The target is the bleomycin resistance protein of the Terrabacteria group.

Target sequence: MTNPFLPLIPELSVFDLEESKAFYLGVLGFCVEYERPKERFAFLSRGEVQLMIEQIHDEGWNVGELVYPLGRGVNFSLEVDDIGVLYRRVLDHGVIPFRSLRTSEYQTDDGVVSQQEFLIQDPSGYLLRFTHESSI

Starting nanobody sequence, numbered sequentially rather than by an antibody scheme: QVQLVESGGGLVQAGGSLRLSCAASRSDIILNRMGWYRQAPGKQRELVADIFYNGFAIYADSVKGRFTIARDNAKNTAYLQMNSLKPEDTAVYYCNALRADGGYQELWGQGTQVTVSS

Structure prediction before any mutation:
Amino acid sequence: MTNPFLPLIPELSVFDLEESKAFYLGVLGFCVEYERPKERFAFLSRGEVQLMIEQIHDEGWNVGELVYPLGRGVNFSLEVDDIGVLYRRVLDHGVIPFRSLRTSEYQTDDGVVSQQEFLIQDPSGYLLRFTHESSI
Amino acid sequence: QVQLVESGGGLVQAGGSLRLSCAASRSDIILNRMGWYRQAPGKQRELVADIFYNGFAIYADSVKGRFTIARDNAKNTAYLQMNSLKPEDTAVYYCNALRADGGYQELWGQGTQVTVSS
């Protein structure tokens, strides 16, 4: 692994590790940085975005009963460069967006900024917000 | 106490189509995923297709482009549309689901015979 670990790395409990890996790798374009197969754990990255996933087990650090959708009250905001391509790939895999791709423009001191975003849930229900900003 | 009720199997000629259905006996539970496995004589049970609550679907390579899985979350019902059927699709098809509303209870249907004649 050549990328440094960032100071904050979320660890998400998932219902099924292999199915979550199929989603994050095959649909969202994440890579496995390393994994611990015996613990059903994977460390994933996509550019500078880092997150961990671990299959739910009895000795996990869960502060309550885990019921779909997981991550209630939390969302993760991920900046991506290829948001239009990613959105199309998400739809092609049958994912129903929580919020469809939208473009907003706003004025700043340095000119007009364009922001694109869409939101989806992963297979365990975690809310993911993808964003892309560009100067016009 | 939750049952998966399966329907839609039968005998069909090669090139034909069938649609399998699987409905949970209760609509007040949460099924994280629903799908089908199949087992041909003398072979191990294999995944055919899974669909998650968010609509994401996974297919076995042998059925991609020919089979389509869908679900109605309000009814806890999944559907498998099987097109361009081949003799090698002959198997018992088992509905499978993962209950996620207070545990990770795996549920299995009784199986539905699909026979594709050449």
């Amino acid at each position: 692994m050549t990328n440094p670990f960032l100071p904050l790395i979320p660890e998400l409990s998932v219902f099924d590790l292999e199915e979550s890996k199929a989603f994050y790798l095959g649909v969202l374009g994440f890579c496995v940085e390393y994994e611990r197969p015996k613990e059903r754990f994977a460390f994933l990255s996509r550019g500078e975005v880092q997150l961990m996933i671990e299959q739910i087990h009895d000795e996990g650090w869960n502060v309550g009963e885990l019921v779909y959708p997981l991550g209630r009250g939390v969302n993760f905001s991920l900046e991506v460069d290829d948001i239009g391509v990613l959105y199309r790939r998400v739809l092609d895999h049958g994912v129903i967006p929580f919020r469809s791709l939208r473009t907003s423009e706003y004025q700043t001191d340095d000119g007009v900024v364009s922001q694109q975003e869409f939101l989806i849930q992963d297979p365990s229900g975690y809310l993911l917000r993808f964003t892309h900003e560009s100067s016009i | 106490q939750v049952q998966l009720v399966e329907s839609g199997g039968g005998l069909v000629q090669a090139g034909g189509s069938l649609r399998l259905s699987c409905a949970a006996s209760r609509s007040d539970i949460i099924l994280n995923r629903m799908g089908w496995y199949r087992q041909a004589p003398g072979k191990q049970r294999e995944l055919v297709a899974d669909i998650f609550y968010n609509g994401f679907a996974i297919y076995a390579d042998s059925v991609k482009g020919r089979f389509t899985i869908a679900r109605d979350n309000a009814k806890n019902t999944a559907y498998l549309q099987m097109n361009s059927l081949k003799p090698e699709d002959t198997a018992v098809y088992y509905c499978n689901a993962l209950r996620a509303d207070g545990g990770y209870q795996e549920l299995w249907g009784q199986g539905t015979q699909v026979t594709v004649s050449s």

All structures and binding effects described here are computed predictions, not measurements.

## Mutant 1

The glycine 55 to tyrosine variant of the nanobody is predicted to bind more weakly than the starting design, which remains the incumbent. Gly55, in CDR2, only grazes the target's His93, Gly94 and Val95. The mutant cannot be placed reliably, perhaps because this spot does not suit a ring.

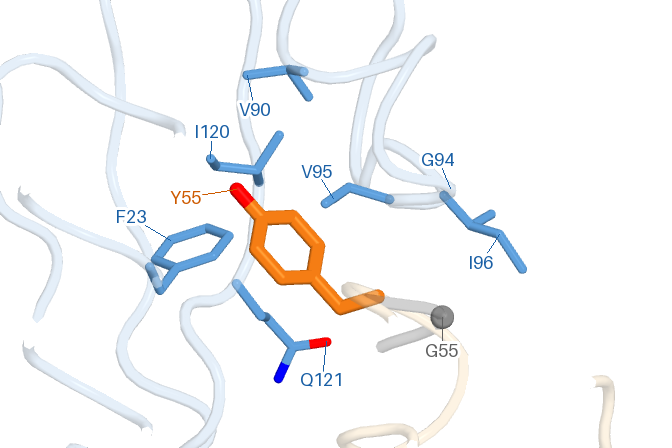
Glycine 55 to tyrosine, overlaid on the earlier pose near target Gly94, Val95 and Ile96, with the old residue gray, the new orange and the target blue. The close-ups each come from a single predicted structure, whose polar contacts are dashed; the text counts only contacts that most of the models share.

## Mutant 2

With arginine 33 to lysine and asparagine 54 to leucine, predicted binding strength shrinks sharply. Arg33, in CDR1, forms salt bridges with target Asp16 and Glu19. Asn54 pairs backbones with target Ile96 and hydrogen-bonds to the backbone of Gln121, which a leucine side chain cannot do. No dependable pose shows which change matters.

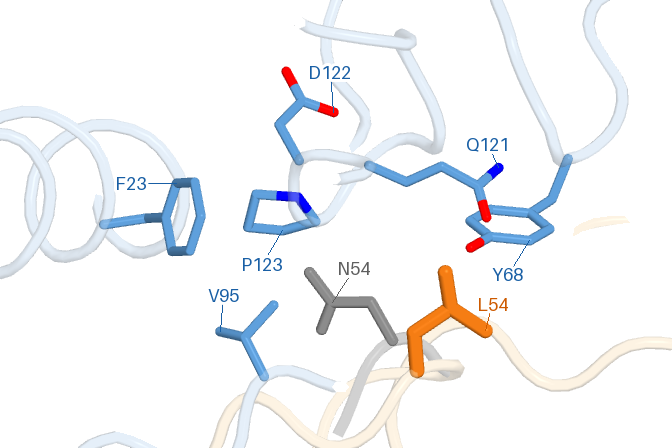
Asparagine 54 to leucine, overlaid on the earlier pose near target Gln121, Asp122 and Pro123.

## Mutant 3

After phenylalanine 56 to arginine, predicted affinity is greatly reduced. Phe56 rests against the target's Phe23, Val27 and His93. Although the new pose is unresolved, this largely nonpolar patch probably offers a charged side chain little compensation for lost water.

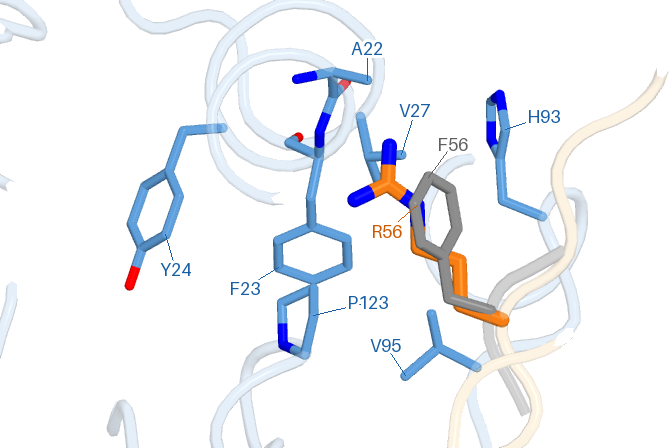
Phenylalanine 56 to arginine, overlaid on the earlier pose among target Phe23, Val27 and His93.

## Mutant 4

Modelled binding for aspartate 50 to serine, tyrosine 53 to aspartate and aspartate 101 to glycine seems far weaker than the incumbent's. Asp50 lies near the like-charged target Glu19, Tyr53 leans on target Tyr68, and Asp101 skims target Glu65 and Val67. Losing the aromatic contact may outweigh any relief of repulsion, but the mutant's placement is uncertain.

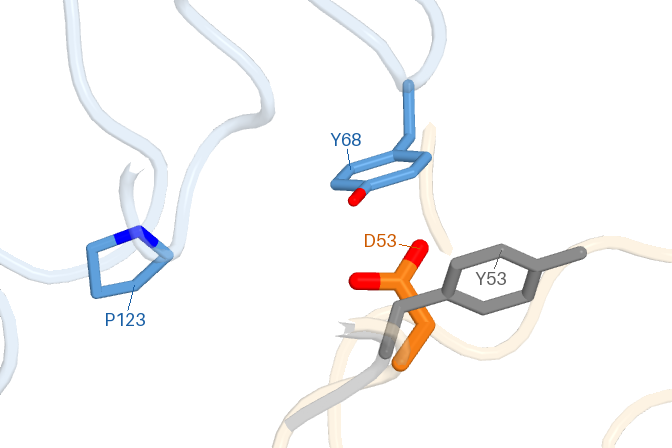
Tyrosine 53 to aspartate, overlaid on the earlier pose beside target Tyr68 and Pro123.

## Mutant 5

The variant combining glycine 55 to alanine with tyrosine 104 to glutamate is predicted to be a much weaker binder. Tyr104, in CDR3, covers target Phe15 and Ile56, a hydrophobic surface ill suited to a carboxylate. Alanine could also disturb CDR2, and no clear pose separates these effects.

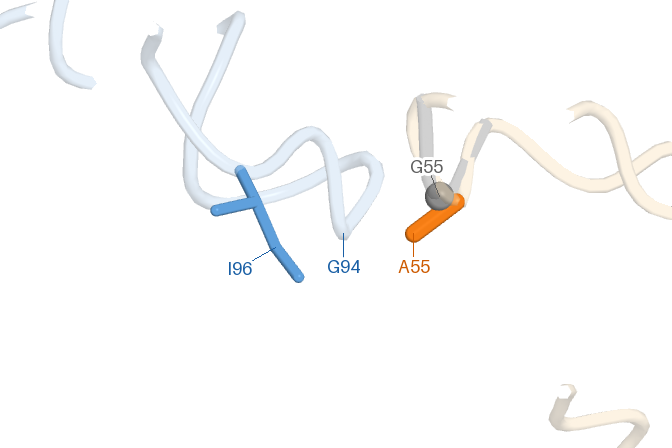
Glycine 55 to alanine, with target Gly94 and Ile96.

## Mutant 6

For phenylalanine 56 to isoleucine with glycine 102 to asparagine, computed binding falls steeply. Gly102 only brushes target Glu65 and Val67, whereas Phe56 makes substantial contact. Isoleucine may cover the target's Phe23 patch less fully than a ring, though the new contacts are unknown.

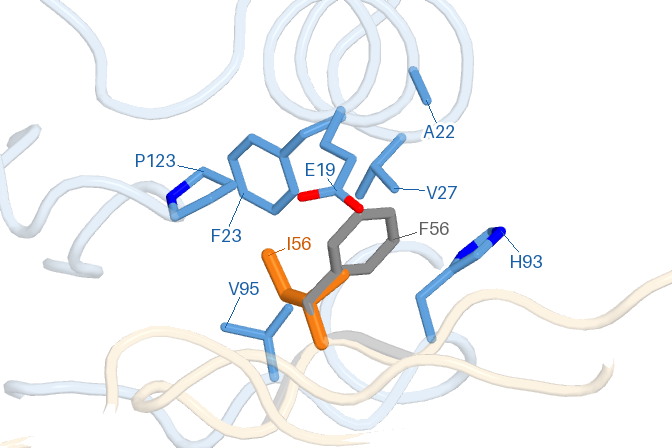
Phenylalanine 56 to isoleucine, overlaid on the earlier pose among target Phe23, Val27 and His93.

## Mutant 7

Following asparagine 54 to histidine, glycine 55 to serine and alanine 100 to isoleucine, predicted affinity is much reduced. Ala100 touches target Phe15 and, like Asn54, makes a backbone-to-backbone hydrogen bond, here with target Tyr68. Larger residues might disrupt such close approaches, but the modelled complex is too uncertain to tell.

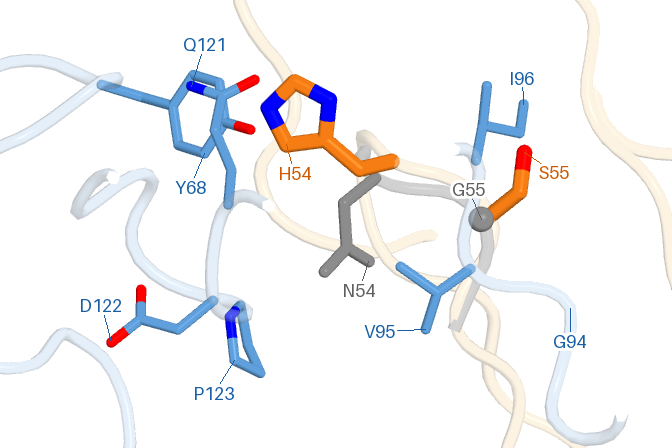
Asparagine 54 to histidine and glycine 55 to serine, overlaid on the earlier pose near target Ile96 and Gln121.

## Mutant 8

Predicted binding for phenylalanine 52 to lysine appears far below the incumbent's. Phe52 lies against target Glu19 and Pro123, and the mutant finds no convincing pose. Despite the nearby acid, the position seems to need a flat, nonpolar face more than a positive charge.

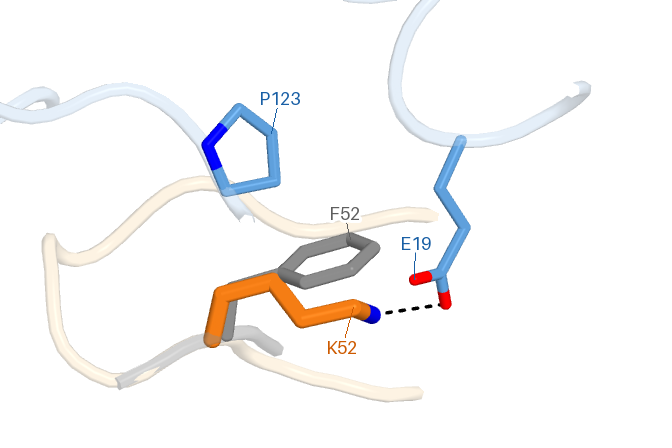
Phenylalanine 52 to lysine, with target Glu19 and Pro123.

## Mutant 9

The variant with isoleucine 30 to valine and glycine 55 to aspartate is expected to bind much more weakly. Valine slightly shortens a side chain touching target Tyr68, while aspartate adds bulk and charge beside target Gly94. The latter is the more drastic change, although no reliable pose confirms its role.

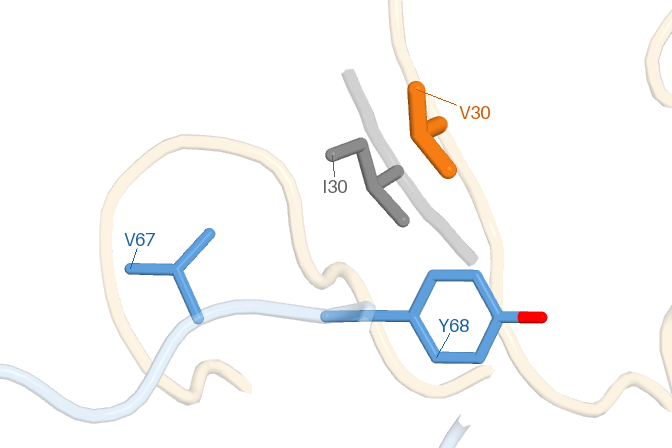
Isoleucine 30 to valine, with target Val67 and Tyr68.

## Mutant 10

With isoleucine 30 to threonine, predicted binding persists at about the same strength, and the incumbent stays. Thr30 meets target Tyr68 as isoleucine does. Since threonine resembles valine in shape, this tolerance points to Asp55 as the likelier liability in the previous mutant.

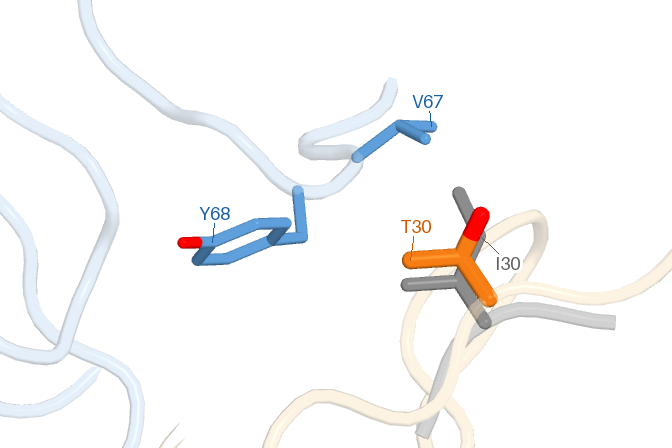
Isoleucine 30 to threonine, with target Val67 and Tyr68.

## Mutant 11

After phenylalanine 52 to tyrosine, asparagine 54 to valine and phenylalanine 56 to tyrosine, modelled affinity drops heavily. Two hydroxyls are added to rings that face target Pro123 and Phe23, and position 54 loses its hydrogen-bonding amide. With the pose undetermined, any of these could be responsible.

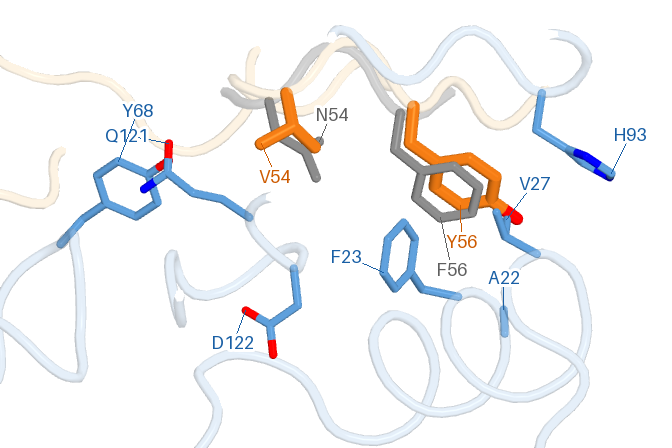
Phenylalanine 56 to tyrosine and asparagine 54 to valine, with target Phe23, Val27, His93 and Gln121.

## Mutant 12

Computed binding for aspartate 50 to glutamate with phenylalanine 56 to valine seems far weaker than the incumbent's. Glutamate keeps a negative charge near target Glu19, and valine offers much less surface to target Phe23 and Val27. Both are plausible costs, but the mutant has no trustworthy placement.

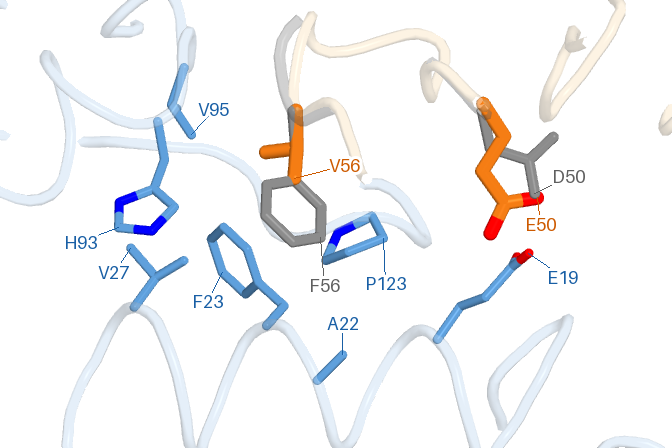
Phenylalanine 56 to valine and aspartate 50 to glutamate, overlaid on the earlier pose near target Glu19, Phe23 and Val27.

## Mutant 13

The arginine 33 to lysine variant is predicted to be a stronger binder and becomes the incumbent. Lys33 keeps the salt bridge to target Glu19 but gives up the one to Asp16. The binder's Asn32 gains contact with target Tyr68, while Phe56 leaves target His93. These shifts do not clearly explain the gain, though the result implicates Leu54 in mutant 2.

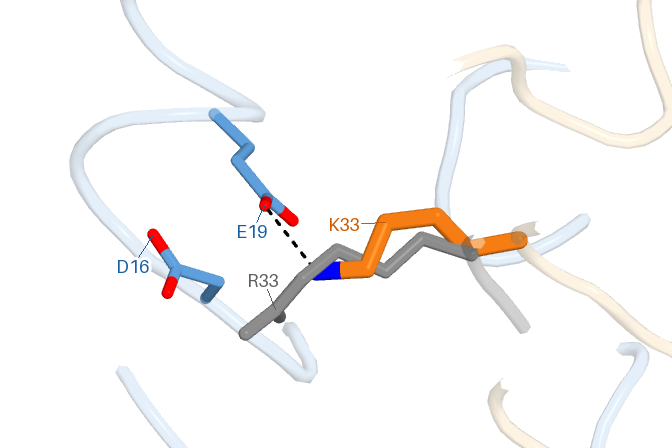
Arginine 33 to lysine, with target Asp16 and Glu19.

## Mutant 14

For asparagine 54 to tyrosine, phenylalanine 56 to valine and alanine 100 to tryptophan, predicted binding shrinks severely. Large rings replace two small residues that bond to the target's backbone, and the ring now contacting target Ala22, Phe23 and Val27 is removed. Crowding and lost coverage may both contribute, but the pose is unresolved.

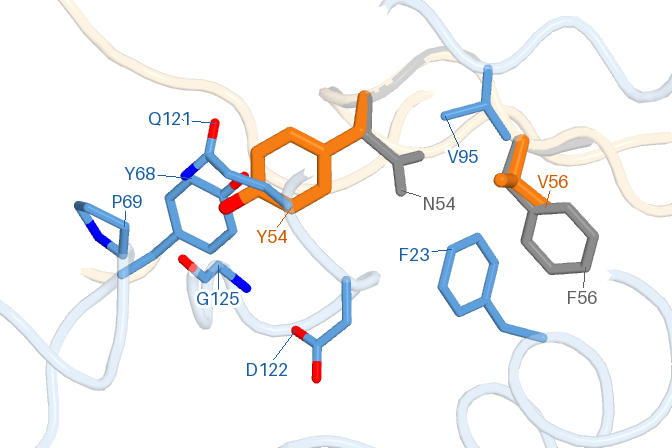
Asparagine 54 to tyrosine and phenylalanine 56 to valine, overlaid on the earlier pose near target Phe23, Tyr68 and Gln121.

## Mutant 15

With aspartate 50 to asparagine, asparagine 54 to threonine and aspartate 101 to tyrosine, predicted affinity is greatly reduced. Asn50 removes the like-charge pairing with target Glu19, Tyr101 gains contact with target Val67, and Phe56 trades target Ala22 for Val95. Thr54 retains the backbone bond to target Ile96 but loses the bond to Gln121, a plausible though not isolated cause.

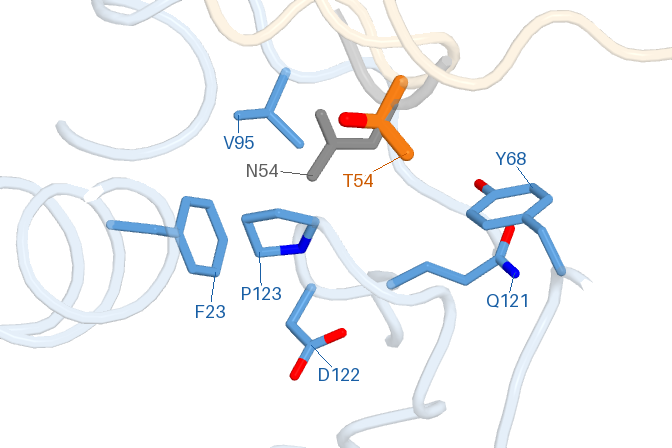
Asparagine 54 to threonine, with target Gln121, Asp122 and Pro123.

## Mutant 16

Modelled binding for glycine 55 to phenylalanine seems far below the incumbent's. The ring reaches target Ile96, where glycine only skirts the neighboring residues, so added contact does not explain the loss. Every mutant replacing Gly55 fares worse, suggesting that CDR2 needs glycine's small size or backbone freedom.

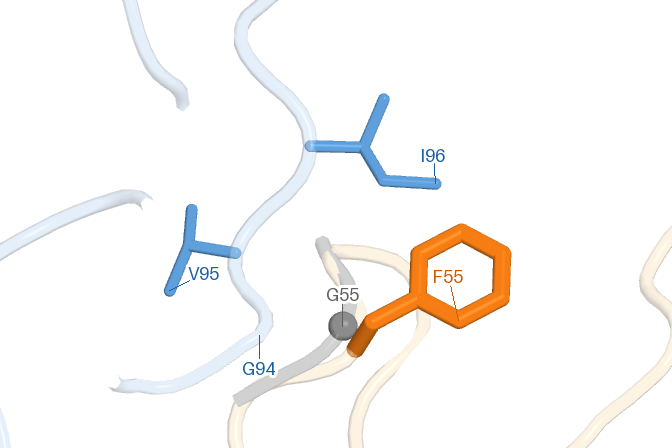
Glycine 55 to phenylalanine, with target Gly94, Val95 and Ile96.

## Mutant 17

The variant with asparagine 32 to glutamine, phenylalanine 56 to tryptophan and glycine 102 to threonine is predicted to bind more strongly and becomes the incumbent. The longer Gln32 keeps contact with target Tyr68 and adds a hydrogen bond to the backbone of Pro123. Trp56 retains target Ala22, Phe23 and Val27 and extends to Glu19 and Pro123, while Thr102 stays peripheral. The new bond and the broader ring may both help, but neither is tested alone.

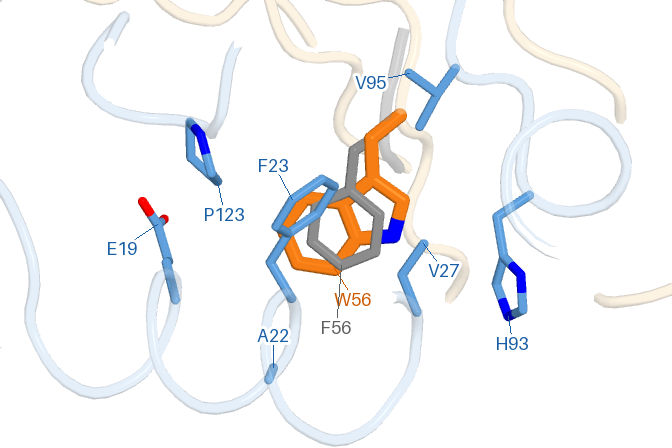
Phenylalanine 56 to tryptophan, among target Glu19, Ala22, Phe23, Val27 and Pro123.

## Mutant 18

For isoleucine 58 to arginine with glutamine 105 to glutamate, predicted binding strength grows, and both substitutions are kept. Ile58 has no lasting target contact in the incumbent, whereas Arg58 forms a salt bridge with target Glu19. Position 105 makes no stable contact in either form. The binder's Asp50 no longer sits close to Glu19, Asn54 settles against target Gln121, and Trp56 exchanges Glu19 for target His93 and Val95. Better charge pairing is a likely explanation, although Arg58 is not tested separately.

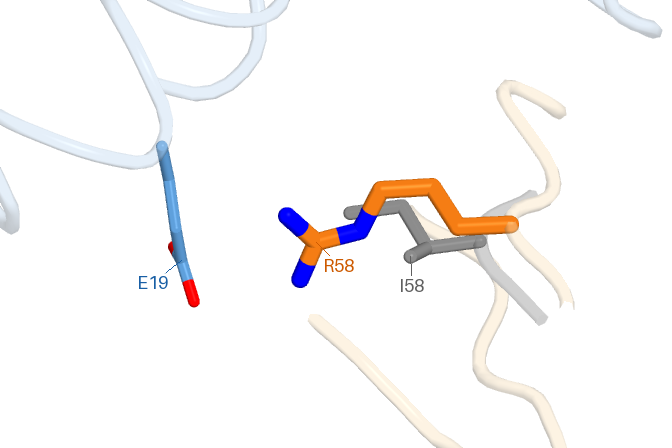
Isoleucine 58 to arginine, with target Glu19.

## The final design

Mutant 18 is the best design overall, carrying Gln32, Lys33, Trp56, Arg58, Thr102 and Glu105. It is predicted to bind far better than the starting nanobody, with moderate confidence in the modelled interface.

Final sequence: QVQLVESGGGLVQAGGSLRLSCAASRSDIILQKMGWYRQAPGKQRELVADIFYNGWARYADSVKGRFTIARDNAKNTAYLQMNSLKPEDTAVYYCNALRADTGYEELWGQGTQVTVSS

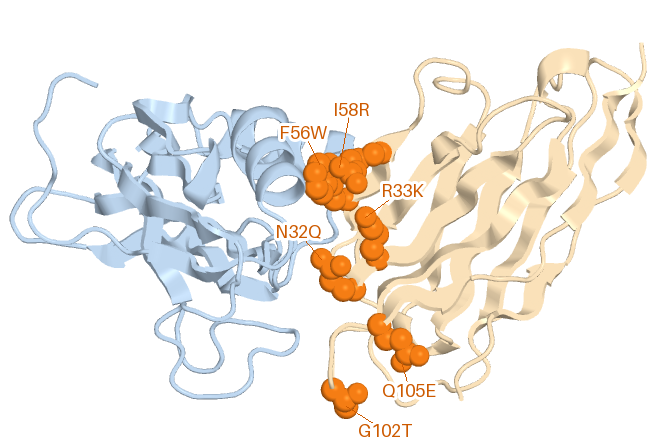
The final complex, with the target pale blue, the binder pale orange and side chains that differ from the start as orange spheres.

The predictions favor a large aromatic residue at binder position 56, covering the target's Ala22, Phe23, Val27, His93, Val95 and Pro123, with Phe52 alongside against Pro123 and Glu19. They also favor positive residues at binder positions 33 and 58 to pair with target Glu19.

The favored design keeps Asn54 for its hydrogen bonds to target Ile96 and Gln121, next to Gly55, while the binder's Ala57 pairs backbones with target His93. Target Tyr68 is met by the binder's Tyr53, Gln32, the backbone of Ala100 and either isoleucine or threonine at position 30. The binder's Ala100 and Tyr104 cover target Phe15.

The predictions argue most directly against replacing Gly55 with a ring or putting a positive charge at binder positions 52 or 56. Replacing Asn54, shrinking residue 56, enlarging Ala100 and making Tyr53 or Tyr104 acidic also appear unfavorable, though that evidence comes only from combined substitutions.